The target is a glycosylase from Alphaproteobacteria.

Target sequence: MSLPHRLPDQLRPNLRLVFVGTAASTRSAEVGHYYAHPGNRFWRAIHEVGITPRRYQPSEFAELIELGIGFTDLSKRGAGMDHQIAAETIDVAGFRAKMETYRPRTIAFTSKKAASLFYRRPSAAIALGRQVRDASLPEIFVLPSPSGAASGNWTIEPWRELASWIAS

Starting binder: SSEDVEELKEMIEKAVKKYDEMLKAIAELVKKFIEKGDFSDEAIFYIEDAVETFKEEMGYYMYDILEMFKKIRESQ

Predicted structure:
């Protein structure tokens, strides 16, 4: 029996931007909201750089569709460490199919980890920011993880680069 | 309050238990790849994903513990 989707996709044709994580955190899956833990920088970051016109709460994530912004993850059936329950919940092929169907202008991976799984390259080999254009895909950005647990220094600059791009 | 202190103790116990479960899950994942003789880039990606997930989840437990500690201090 397959596990249920932990967070539903927020996808519609021709969105301006789709944020793509690896999988929902335990807290996000429990409350049913993207990036829901108070220690997560996501909602503050997208407001700070001007992607949203005000500070949204995690419970308001569905309203971002009106701004042309969607959400998905590479794993829809896992949360936290659920990898051992479902043999493999990462579904890059399914993600690619969704991007072909919905054709957003821009995809933003919310971590090097998510990008690493997509590109099949070590995280150390993946640069933050705008990626080299692949004509078969939307524009791709890789962002530093907004989780409070991320090692190294947090930087808002790749998030600012994204904001500038989607405003253009 | 004494209820808040008891809650903090329960949060700490939960965090320790969850750490143990996640570490064991990572160990089992690595052992399964070893038993298969699978040292591919794909195996590495799955192990890296599990390690990063562990870091993120533990960070959230520690965040919650610290916030509760601060709440108790402020009510003194």

All structures and outcomes here are computed predictions, and none has been tested by experiment.

Think of T53E, in the binder's second helix, as a large downgrade to predicted binding. In the starting design, T53 rests against target G80 and M81 and hydrogen bonds to target K113. With glutamate there, the binder cannot be placed on the target with confidence. A nearby lysine might seem to invite an acid, but the longer, charged side chain probably does not fit so close to the target loop. The starting design remains the current lead.

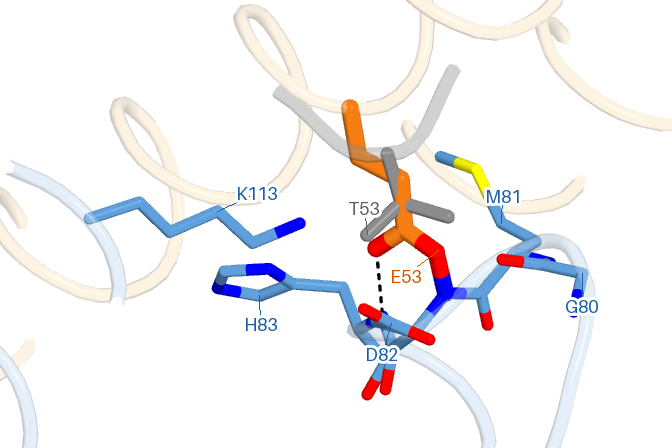
T53E, with the old side chain in gray, the new one in orange, and target residues including G80, M81 and K113 in blue. Only one of the repeated predictions is pictured each time, with dashes for its possible hydrogen bonds; a bond that most other predictions lack is treated as absent in the text.

The sequence containing E57V, one turn further along the helix, is predicted to bind far more loosely. Binder E57 hydrogen bonds to both the backbone and the side chain of target T26 and lies against target G80. The variant has no reliable bound structure. Valine is short and its side chain cannot hydrogen bond, so the likely cause is the loss of a polar anchor.

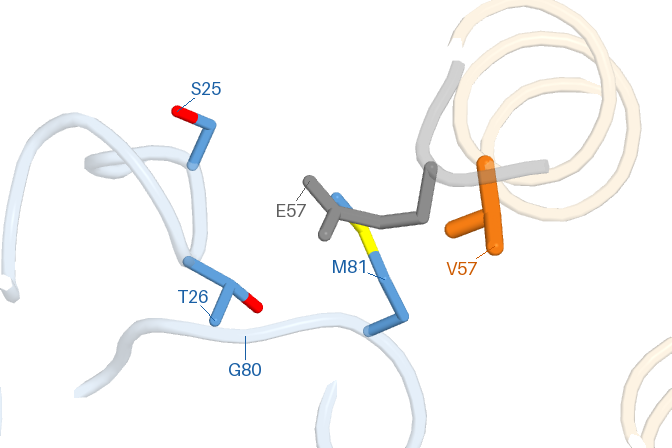
E57V beside target S25, T26, G80 and M81.

For T53F, the predicted binding is much weaker than that of the current lead. Phenylalanine removes the hydroxyl that bonds to target K113 and brings a large ring toward target G80 and M81, and no convincing complex emerges. Since a charged and a hydrophobic replacement both fare badly, size may be what limits binder position 53.

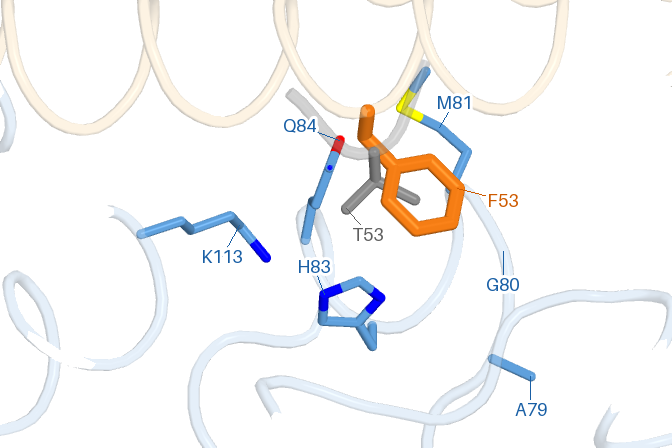
T53F with target G80, M81, H83, Q84 and K113.

On this prediction, Y60L would make binding far weaker. Binder Y60, late in the second helix, sits against target S25 and H37 and hydrogen bonds to target N40. The leucine variant finds no dependable position on the target. Leucine is hydrophobic but lacks the flat ring, the reach and the hydroxyl of tyrosine, which this fairly polar patch appears to favor.

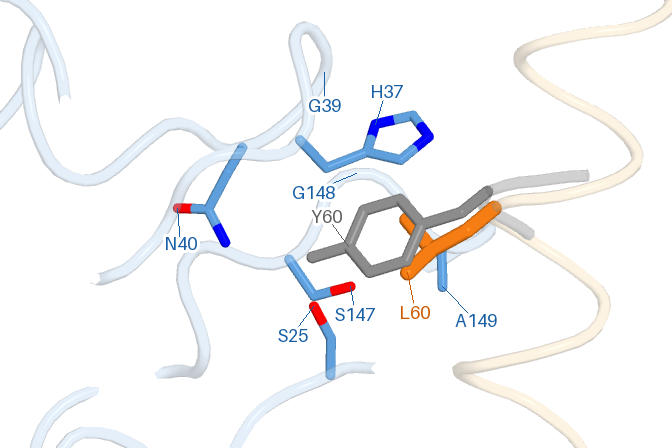
Y60L among target S25, H37, N40 and S147.

The D49L variant outperforms the current lead in predicted binding. In the middle of the second helix, binder D49 hydrogen bonds to target H83 and forms a salt bridge with target K113. Leucine gives up both and simply packs against K113. That lysine also loses its hydrogen bond to binder T53, while gaining contact with binder F45 and a salt bridge with binder E48. Plausibly, leucine suits the hydrocarbon stem of the lysine while a neighboring acid satisfies its charge. D49L is carried forward.

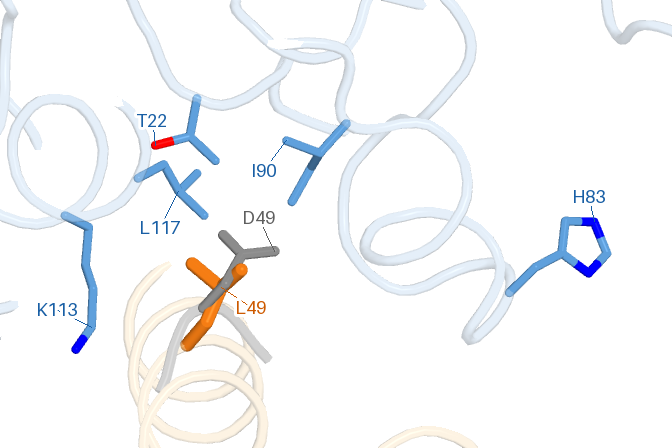
D49L with target T22, H83, K113 and L117.

The predicted binding outlook for Y46L is neutral. Binder Y46, in the second helix, leans on target A87, whereas the smaller leucine only grazes target A87 and I90. Loosening this contact has no clear cost, which suggests that the ring contributes little here. The current lead keeps its tyrosine.

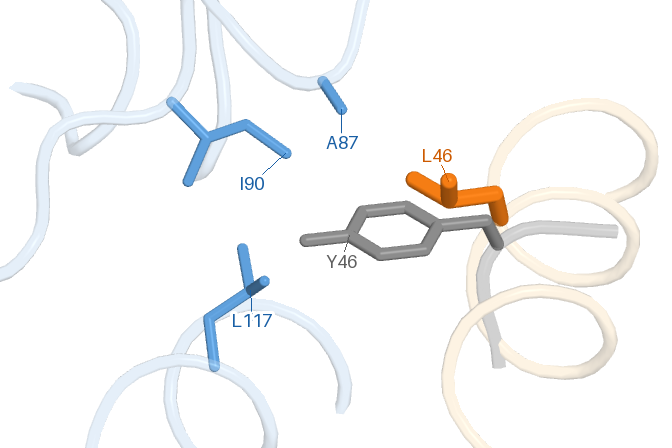
Y46L near target A87, I90 and L117.

Think of L49S as a downgrade to modelled binding. Serine still touches target K113, and both it and binder T53 pick up hydrogen bonds to target Q84, but the salt bridge from binder E48 to target K113 disappears. The new polar contacts apparently do not make up for the leucine. With both aspartate and serine behind it, a larger nonpolar side chain looks like the better match, and L49 stays.

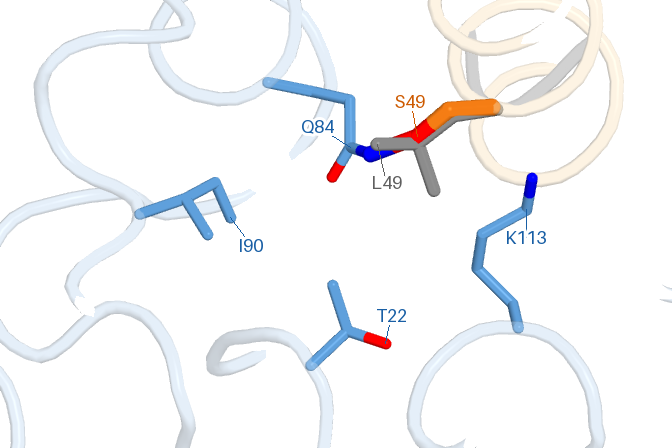
L49S with target T22, Q84, I90 and K113.

The sequence containing E52F is expected to bind about as tightly as the current lead. Binder E52, in the second helix, only brushes target K113, while phenylalanine lies against target S111 and K113. Binder F45 shifts as well, trading its packing on target K113, S116 and L117 for target R120 and R121 and a backbone hydrogen bond to K113. These gains and losses may cancel, and the mutation is not kept.

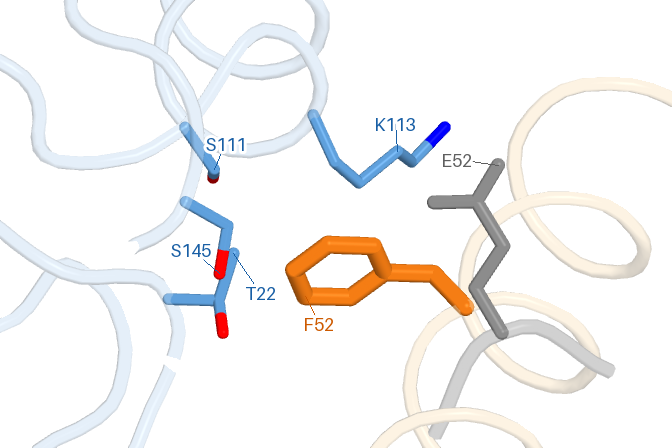
E52F beside target T22, S111, K113 and S145.

For A25Q, in the binder's first helix, the computed binding is essentially unchanged. Alanine is just within reach of target M81, and the longer glutamine settles against target M81 and I85. The added contact brings no clear benefit, perhaps because a flexible polar side chain gains little from these hydrophobic partners. The current lead retains A25.

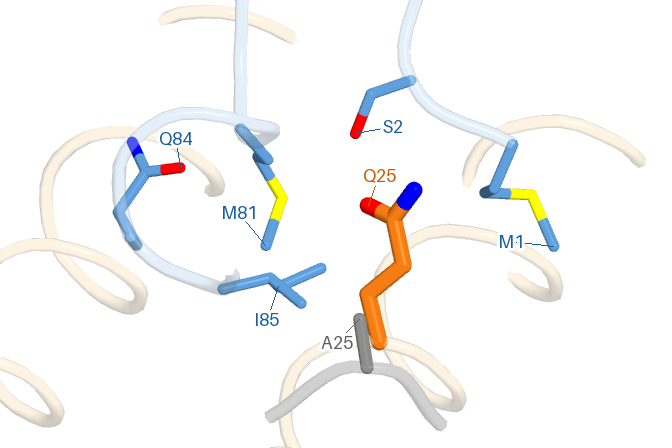
A25Q with target M81, Q84 and I85.

On this prediction, F45I would make binding stronger. In the current lead, binder F45 sits early in the second helix against target K113, S116 and L117. Isoleucine keeps L117 and meets the target loop of R120, R121 and P122. Around it, binder D41 and I44 come into contact with target P122 and binder E42 forms a salt bridge with target R120, although the bridge from binder E48 to target K113 is lost. The compact, branched side chain may let this end of the helix seat more closely on the loop. F45I joins D49L in the current lead.

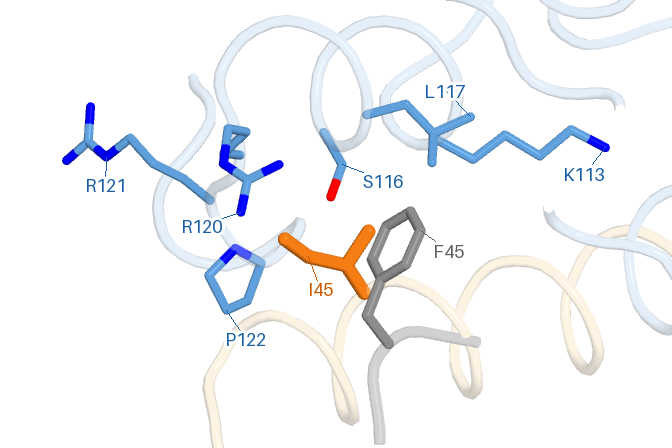
F45I among target K113, S116, L117, R120, R121 and P122.

The K55M variant parallels the current lead in predicted binding. At this position in the binder's second helix, lysine and methionine alike make only glancing contact with target A149. Removing the positive charge while keeping a long side chain seems to matter little at the rim of the interface, and K55 stays.

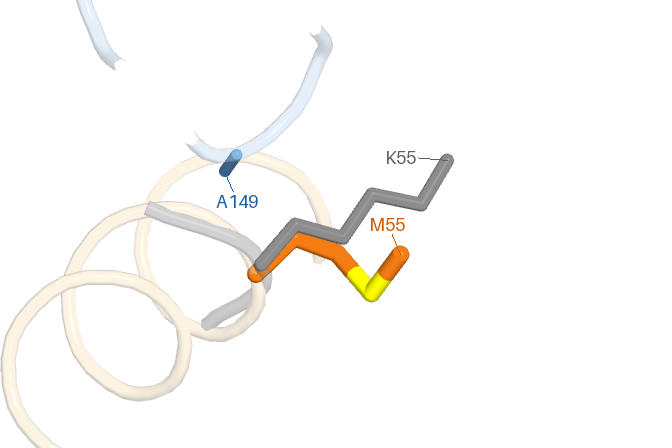
K55M next to target A149.

For K55V, the modelled binding outlook is also neutral. Valine skims target A149 just as lysine does. Elsewhere, binder E52 gains packing against target K113 and binder D64 against target H37, without a clear benefit. Binder position 55 thus appears indifferent to both the charge and the length of the side chains tried, and the mutation is left out.

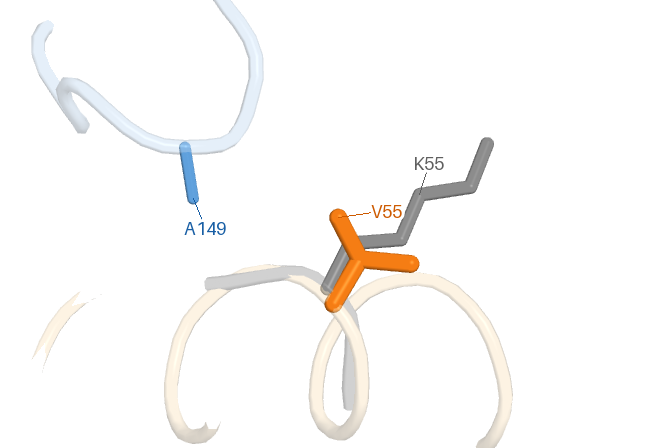
K55V next to target A149.

Think of Y60T as a step down in predicted binding. In the current lead, binder Y60 contacts target H37, N40 and S147 and hydrogen bonds to N40. Threonine reaches only H37. Binder D64 gains packing on that histidine, while binder E56 loses its hydrogen bond to target S145. Together with Y60L, this suggests that the site rewards a long aromatic side chain with a polar tip, and Y60 stays. The two mutations are made on different leads, so the milder loss here does not show that threonine is preferable to leucine.

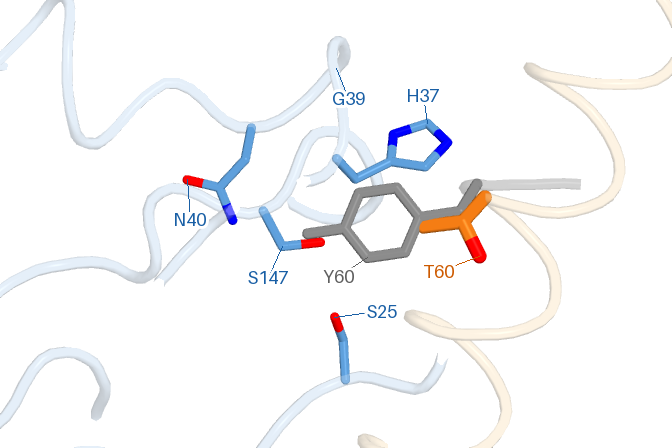
Y60T among target S25, H37, N40 and S147.

The sequence containing E56R is predicted to bind with much the same tightness. Binder E56, in the second helix, forms a salt bridge with target K113, hydrogen bonds to target S145 and lies against target S147 and A149. Arginine instead hydrogen bonds to the backbone of target A23 and contacts target S25 and S147. Meanwhile, target K113 gains a salt bridge with binder E48 and packing from binder E52. The charge reversal is probably tolerated because both the arginine and the lysine find other partners. The current lead keeps E56.

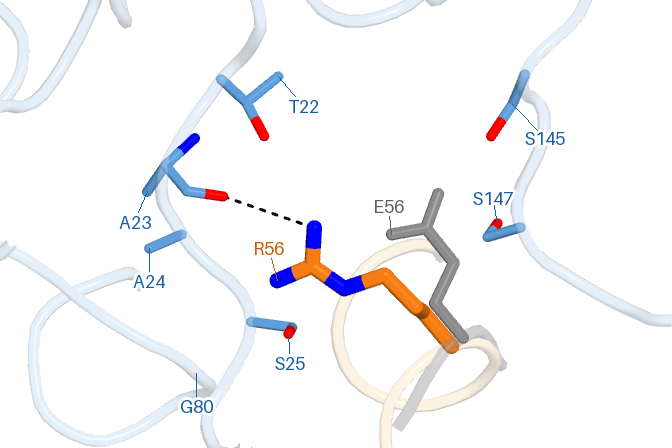
E56R with target A23, S25, S145 and S147.

For D41Y, the predicted binding is weaker than that of the current lead. Both side chains touch target P122 from the start of the binder's second helix, and the differences appear further along. Binder A50 and T53 meet target I85 and binder E57 hydrogen bonds to target Q84, while T53 leaves target M81 and E57 leaves target G80. The bulky ring may alter how the helix sits, but the contacts do not clearly explain the loss. D41 is retained.

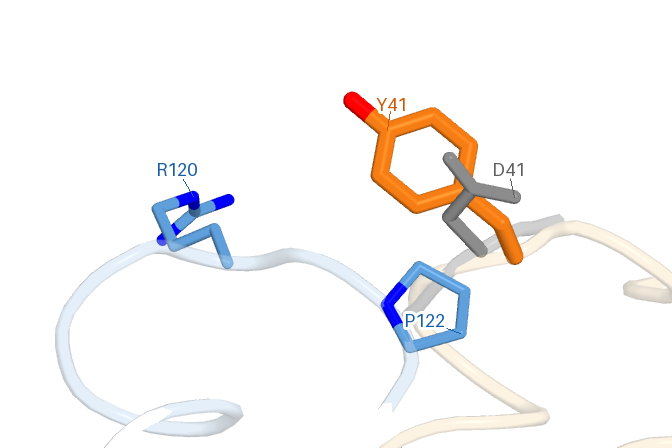
D41Y beside target R120 and P122.

On this prediction, E52D would make binding no different. Either acid at binder position 52 is in only marginal contact with target K113. Binder E56 loses its hydrogen bond to target S145 at no evident cost, so that bond is unlikely by itself to account for the decline with Y60T. As with E52F, the position looks permissive, and the current lead is unchanged.

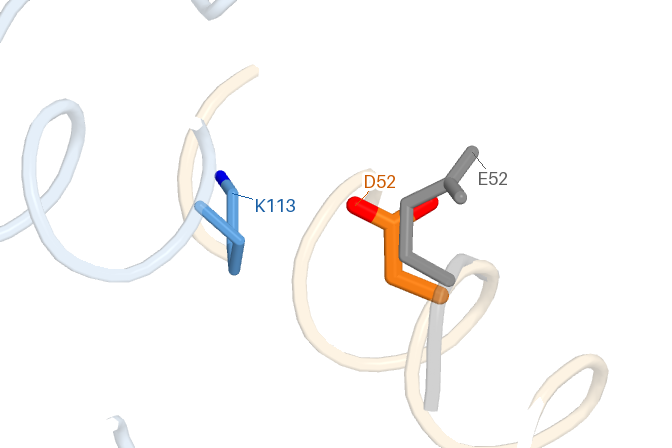
E52D next to target K113.

The E48F variant is on a par with the current lead in modelled binding. Binder E48, in the second helix, hydrogen bonds to the backbone and side chain of target S123, and phenylalanine replaces these bonds with packing against target K113 and S123. Binder K18 gains hydrogen bonds to target T26 and Q84, and binder I45 reaches target S116. Binder I44, T53 and E57 lose their packing on target P122, M81 and G80, respectively. The exchange appears to be roughly even, and the mutation is not adopted.

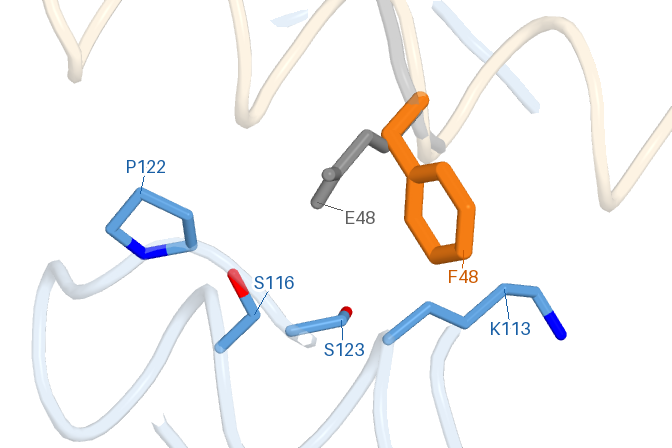
E48F with target K113, S116, P122 and S123.

The best design of the series carries D49L/F45I and is predicted to bind far better than the starting design, with a confidently modelled interface.

Final binder: SSEDVEELKEMIEKAVKKYDEMLKAIAELVKKFIEKGDFSDEAIIYIELAVETFKEEMGYYMYDILEMFKKIRESQ

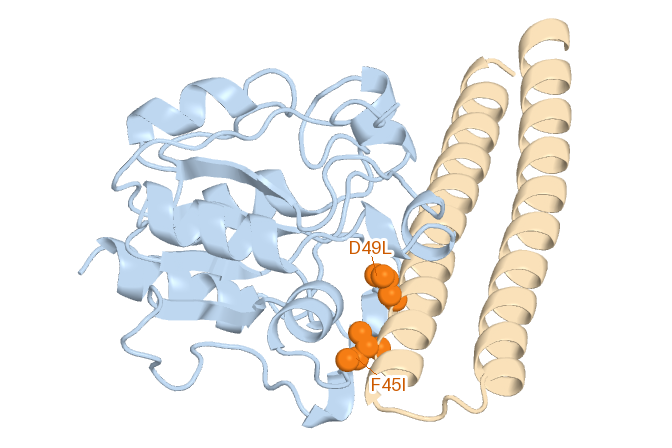
The whole final complex, with the target in pale blue, the binder in pale orange and the D49L/F45I side chains as orange spheres.

The predictions favor a binder whose second helix carries most of the interface, supported by M22 and I26 of the first helix against target M81. At binder positions 45 and 49 they favor medium-sized aliphatic side chains: isoleucine against target L117 and the R120 to P122 loop, and leucine against target T22, K113 and L117. Binder position 53 does best as a small threonine, which touches target M81 and again hydrogen bonds to target K113 in the final complex. Further along, the preference is for side chains with reach and hydrogen bonding groups, namely binder E57 for target T26 and binder Y60 for target H37 and N40. Binder E42 and D64 form salt bridges with target R120 and R27, and binder Y63 covers target H37 to G39, though no variant tests these positions.

The substitutions to avoid in the binder, on these predictions, are glutamate or phenylalanine at 53, valine at 57, leucine or threonine at 60, a small polar residue at 49, and a bulky ring at 41 or 45. Binder positions 25, 46, 48, 52, 55 and 56 accept the individual mutations tried with little change in predicted binding, so they offer the most room for adjusting other properties.